# Substitutions in a nanobody designed against a DUF5678 domain protein

The target is a DUF5678 domain-containing protein from Paenibacillaceae.

Target sequence: MDGDLILMKQFKVFIEHEDTWHSFGTFQADNSEMALELARSSKRELIDQYSFTEEELPFINMEVEELPS

Starting nanobody, numbered sequentially rather than by an antibody scheme: QVQLVESGGGLVQPGGSLRLSCVASGFSISDNPPVLMGWFRQAPGKEREGLSLIFLGESGLTSYSDSVKGRFTISRDNAKNTVYLQMNSLKPEDTAVYYCVAVFVRPGSRTDYWGQGTQVTVSS

All structures and outcomes here are computed, so rankings reflect predicted interfaces and not measured affinities.

## Trial 1: Val105Pro

Val105Pro, in the binder's CDR3, is predicted to impair binding. The valine rests against target Phe27 and Leu38, whereas the proline variant cannot be placed reliably on the target. Proline restricts the backbone and removes its amide hydrogen, which may distort the loop where it meets this hydrophobic patch.

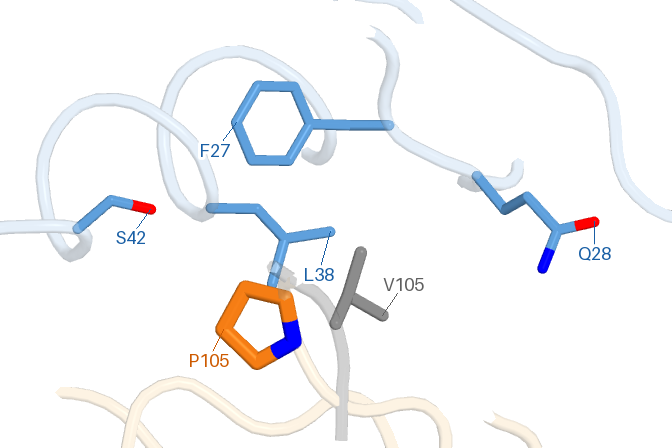
Val105Pro, with the old side chain in gray, the new one in orange, and target Phe27, Gln28, Leu38 and Ser42 in blue. Only one of the repeated predictions is pictured each time, with dashes for its possible hydrogen bonds; the text follows the consensus of the predictions, so the two can differ.

## Trial 2: Arg110Leu

With Arg110Leu in CDR3, the design ranks worse than the parent sequence. The arginine lies along target Gln28 and hydrogen-bonds to it, while the variant has no dependable binding pose. Leucine's side chain cannot form that bond, a plausible reason for the decline.

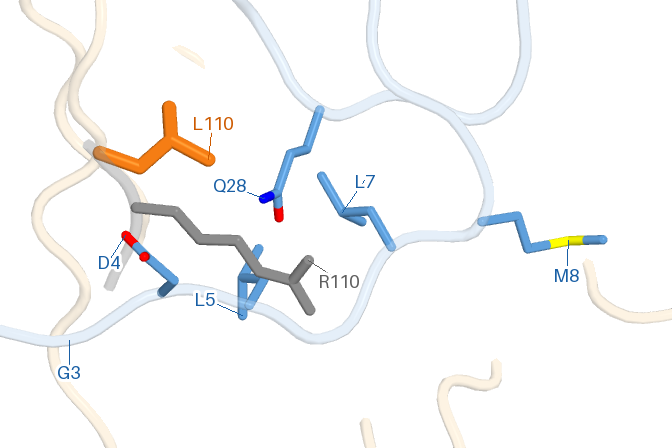
Arg110Leu, shown with target Asp4, Leu5, Leu7, Met8 and Gln28.

## Trial 3: Val105Phe

The CDR3 substitution Val105Phe is expected to give a far weaker binder. Valine's fit against target Phe27 and Leu38 gives way to an uncertain complex. Phenylalanine is also hydrophobic, so its bulk is the likely problem. Together with the proline result, this suggests a site that is particular about shape.

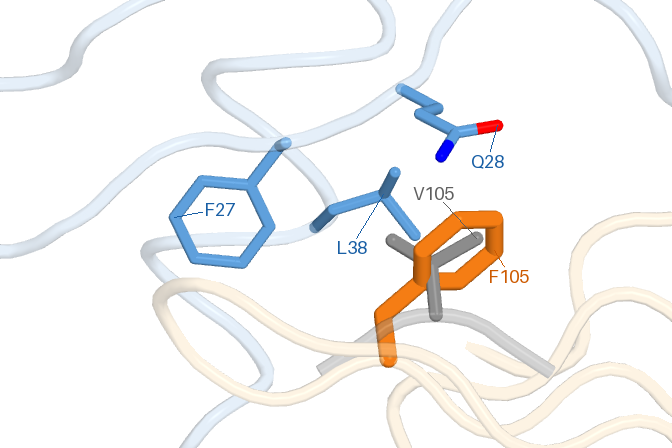
Val105Phe beside target Phe27, Gln28 and Leu38.

## Trial 4: Pro34Arg

Pro34Arg, in CDR1, ranks lower. The proline sits against target Ser41, and no convincing arrangement emerges with arginine. A long, charged side chain may be hard to accommodate here, or the loop may depend on proline's rigidity.

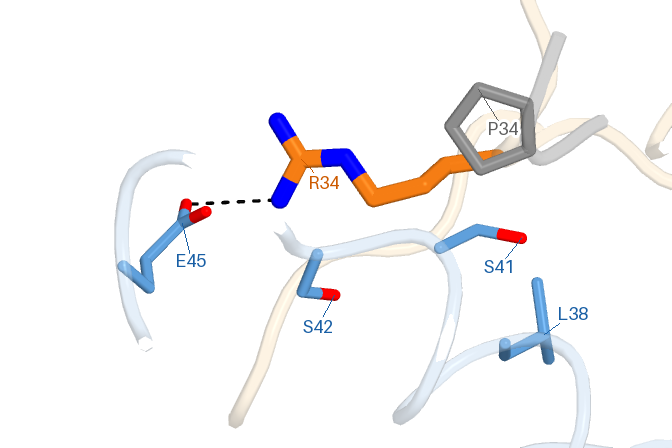
Pro34Arg with target Leu38, Ser41, Ser42 and Glu45.

## Trial 5: Leu53Arg

Leu53Arg, in CDR2, ranks about the same and is not carried forward. Leucine contacts target Asp30 and Met34; arginine forms a salt bridge with Asp30 and a hydrogen bond to the backbone of target Leu5.

The nanobody also shifts. Its Val35, Phe40 and Phe55 pick up target Leu38, Ile6 and Met34, respectively, while its Leu36 leaves target Met34 and Leu38 and its Phe55 leaves target Glu37. The gains and losses may simply cancel.

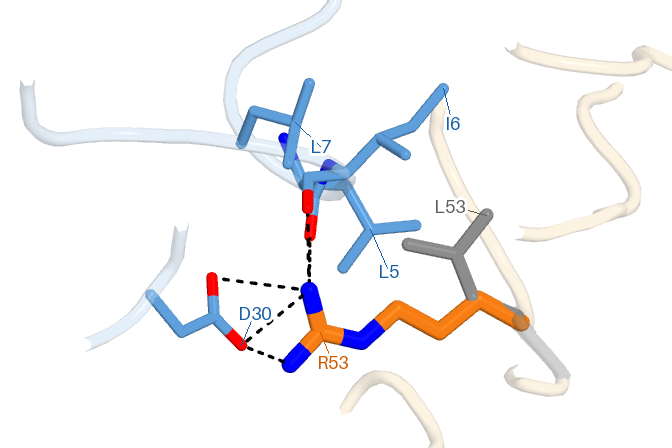
Leu53Arg, with the earlier binder laid onto the new pose, near target Leu5, Ile6, Leu7 and Asp30.

## Trial 6: Leu36Thr

The CDR1 variant Leu36Thr is predicted to bind worse. Leucine nestles against target Met34 and Leu38, but the threonine variant's placement is uncertain. Being shorter and more polar, threonine probably covers these nonpolar side chains less well.

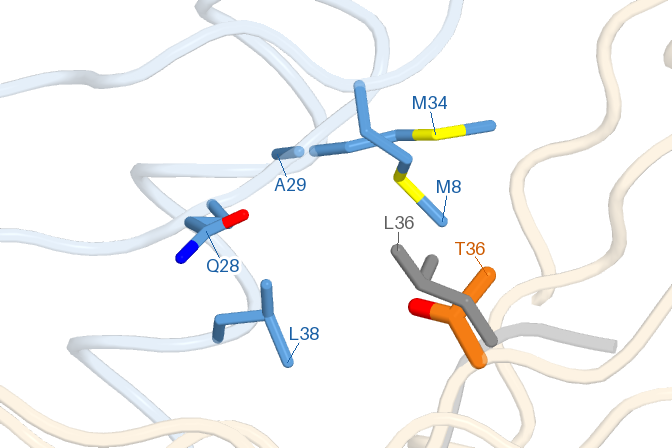
Leu36Thr among target Met8, Gln28, Ala29, Met34 and Leu38.

## Trial 7: Leu36Met

At the same position, Leu36Met ranks far worse. No reliable complex shows whether methionine retains leucine's contacts with target Met34 and Leu38. Both substitutions here suggest that leucine's particular size and branching matter, although the contacts do not explain why the milder chemical change costs more.

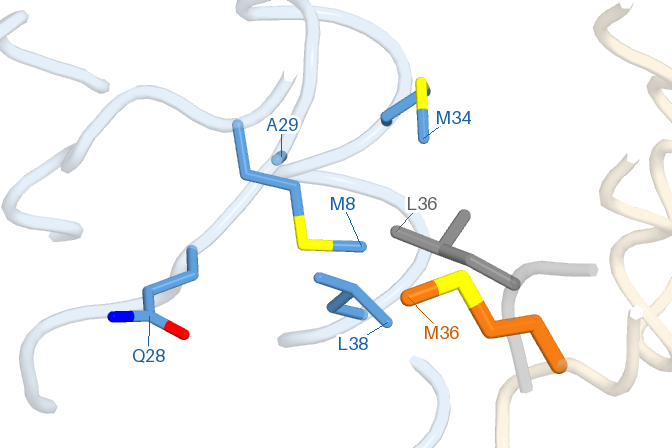
Leu36Met among target Met8, Gln28, Ala29, Met34 and Leu38.

## Trial 8: Ser59Thr

Ser59Thr, in CDR2, leaves predicted binding essentially unchanged, and the parent sequence stands. Both small hydroxyl-bearing residues touch target Glu37, so the extra methyl group appears to add little. Elsewhere, binder Leu53 gains contact with target Ile6, and binder Leu36 loses target Met34.

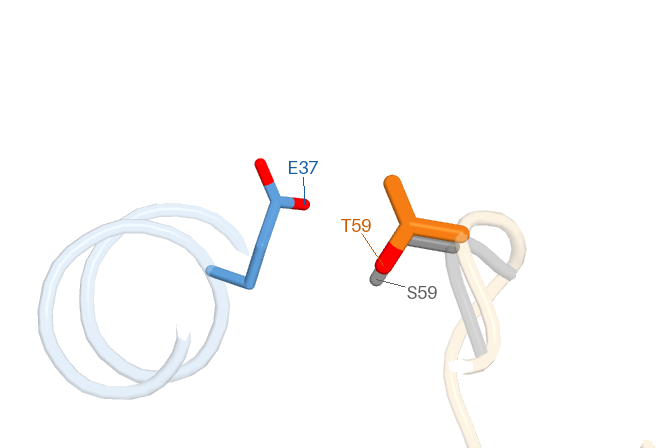
Ser59Thr next to target Glu37.

## Trial 9: Arg106Phe

The CDR3 variant Arg106Phe ranks about level with the parent sequence and is not kept. Arginine's salt bridge to target Glu45 disappears, and phenylalanine only grazes target Thr26, Phe27 and Glu45. Binder Leu36 also loses target Met34. The salt bridge seems to contribute little overall, as often happens when water competes for charged groups.

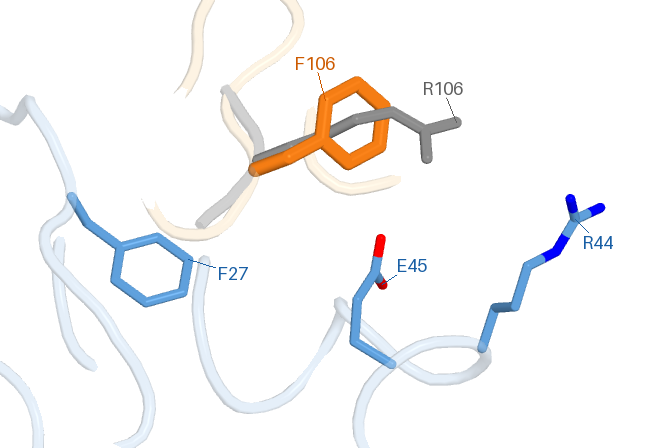
Arg106Phe with target Phe27, Arg44 and Glu45.

## Trial 10: Asp112Gly

Asp112Gly, in CDR3, is predicted to impair binding. The aspartate has no persistent contact with the target, yet the glycine variant lacks a well-defined pose. Contacts do not explain this result; glycine's flexibility might loosen the loop.

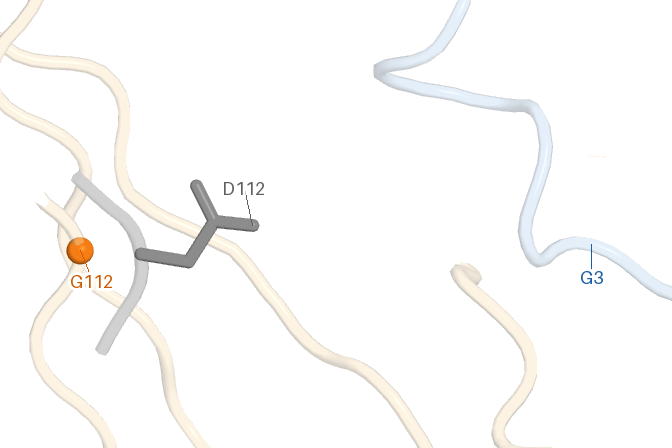
Asp112Gly, shown with target Gly3.

## Trial 11: Val103Ala

Val103Ala, in CDR3, ranks higher and becomes the new parent sequence. Valine only brushes target Met8, and alanine is just as lightly in touch with target Leu5. Meanwhile, binder Leu36 trades target Met34 for Ala29. The benefit may be indirect, with the smaller side chain allowing its neighbors to settle differently.

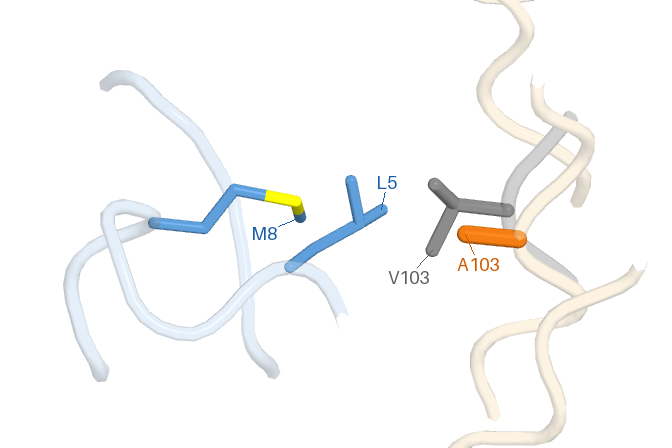
Val103Ala near target Leu5 and Met8.

## Trial 12: Pro107Trp

Adding Pro107Trp to CDR3 gives a design predicted to bind far worse. Proline fits against target Phe24, Phe27 and Glu45, whereas the tryptophan variant has no trustworthy placement. The large indole probably crowds this site, and the loop also loses proline's backbone constraint.

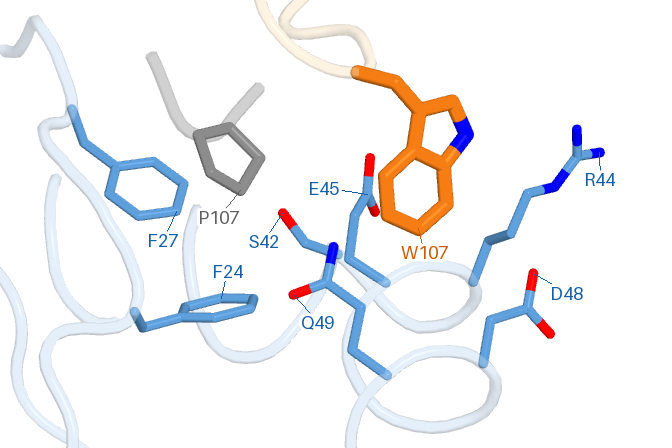
Pro107Trp, with the variant laid onto the earlier design's pose, near target Phe24, Phe27, Ser42 and Glu45.

## Trial 13: Gly108Asn

Gly108Asn, in CDR3, is predicted to improve binding and joins Val103Ala in the parent sequence. Glycine makes a backbone-to-backbone hydrogen bond with Thr26, in a target strand. Asparagine preserves it and also bonds to the Thr26 backbone through its side chain. This plausibly secures the loop to the strand, outweighing binder Leu53's lost contacts with target Met8 and Asp30.

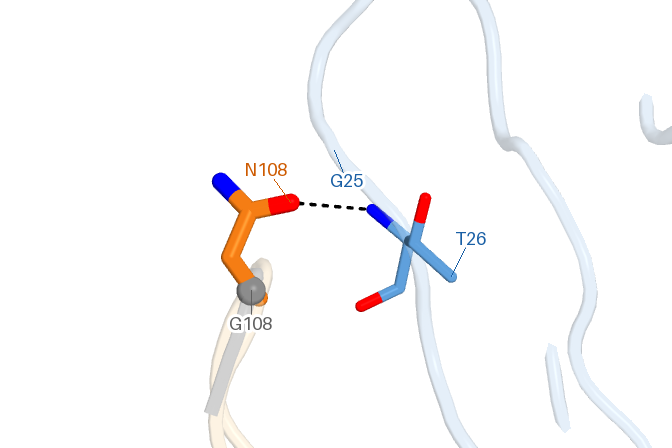
Gly108Asn alongside target Gly25 and Thr26.

## Trial 14: Asn32His

Asn32His, in CDR1, makes no appreciable difference to the ranking and is left behind. Asparagine skims target Ser41, and histidine finds no consistent partner, as might be expected at the edge of an interface. Binder Leu53 regains target Asp30 without an evident net benefit.

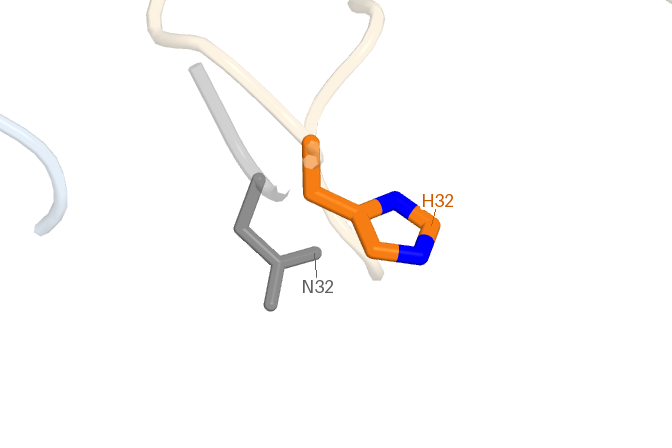
Asn32His, with no target residue close enough to be drawn.

## Trial 15: Ser109Lys

The CDR3 variant Ser109Lys is expected to bind about as well as the parent sequence, which is retained. Serine has only marginal contact with target Thr26, and lysine makes no lasting contact. The new side chain probably points into solvent.

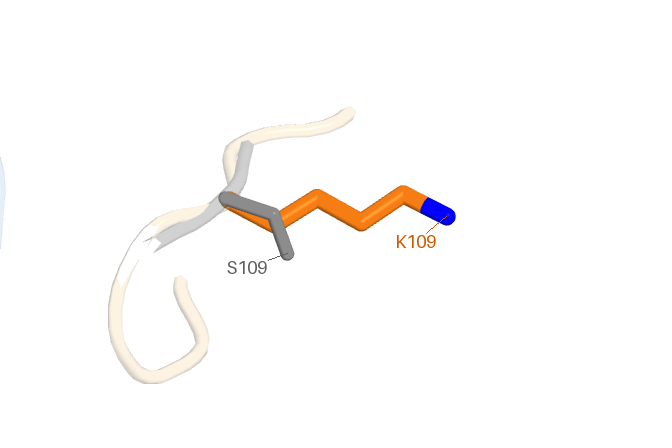
Ser109Lys, with no target residue near enough to appear.

## Trial 16: Ser59Asp

Ser59Asp, in CDR2, ranks about the same and is not adopted. In the current parent sequence, serine scarcely reaches target Glu37; aspartate places a negative charge near that acidic residue. Any repulsion appears small, and the threonine result likewise points to a tolerant position.

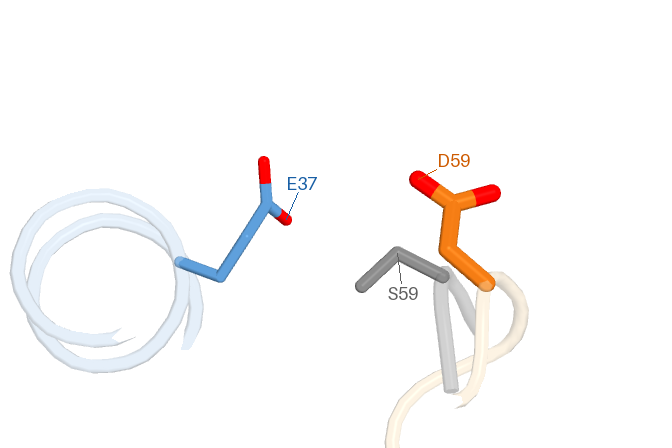
Ser59Asp next to target Glu37.

## Trial 17: Pro107Phe

With Pro107Phe in CDR3, the nanobody is expected to be a far weaker binder. Proline's seat against target Phe24, Phe27 and Glu45 is replaced by an unresolved pose. As with tryptophan, the likely causes are excess bulk and altered loop geometry. Aromatic residues on a target do not necessarily call for an aromatic partner.

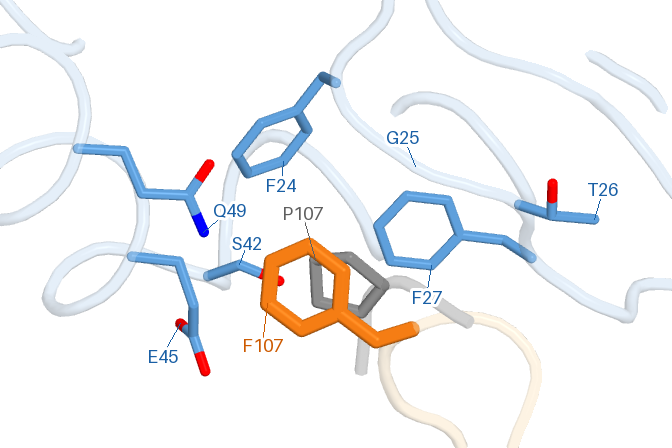
Pro107Phe with target Phe24, Thr26, Phe27, Ser42 and Glu45.

## Trial 18: Phe55Leu

The CDR2 variant Phe55Leu is predicted to bind better, and the substitution is kept. Phenylalanine lies against target Glu37 and Leu38; leucine maintains these contacts and adds target Met34. Binder Leu36 exchanges target Leu38 for Met8 and Met34, while binder Pro107 gains target Ser42. A smaller, branched side chain may follow this helical surface more closely than a flat ring does.

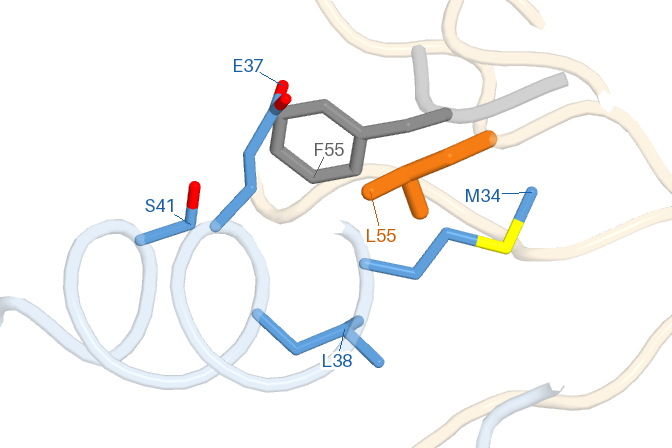
Phe55Leu beside target Met34, Glu37, Leu38 and Ser41.

## The final design

The best design overall carries Phe55Leu/Val103Ala/Gly108Asn and ranks far better than the starting nanobody, with a confidently predicted interface.

Final sequence: QVQLVESGGGLVQPGGSLRLSCVASGFSISDNPPVLMGWFRQAPGKEREGLSLILLGESGLTSYSDSVKGRFTISRDNAKNTVYLQMNSLKPEDTAVYYCVAAFVRPNSRTDYWGQGTQVTVSS

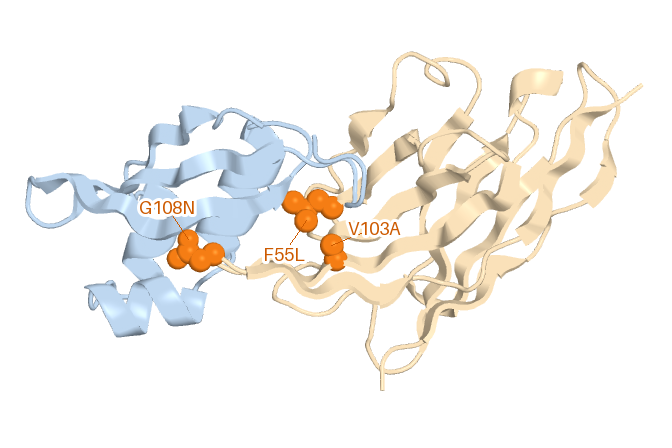
The whole final complex, with the target in pale blue, the binder in pale orange and the Phe55Leu/Val103Ala/Gly108Asn side chains as orange spheres.

## What this target wants from a binder

The predictions favor moderately sized aliphatic side chains over the target's helical surface. Binder Leu36, Leu55 and Leu61 gather around target Met34, with Leu55 also covering target Glu37 and Leu38, and binder Pro34 meets target Ser41. In CDR3, compact residues are preferred: Val105 against target Phe27 and Leu38, Pro107 against target Phe24 and Phe27, and a small alanine at position 103.

Along the target's strand, the predictions favor hydrogen-bonding side chains, with binder Asn108 engaging the backbone of target Thr26 and binder Arg110 engaging target Gln28. The modelled interface also pairs binder framework residues Phe40, Arg48 and Ser63 with target Ile6, Asp4 and Asp30, respectively, though these binder positions, like Leu61, are untested.

The substitutions tried at binder positions 32, 53, 59, 106 and 109 change little, even when a salt bridge is made or broken. The predictions argue most strongly against aromatic bulk at binder positions 105 and 107 and methionine at 36. They also disfavor arginine at 34, threonine at 36, proline at 105, leucine at 110 and glycine at 112.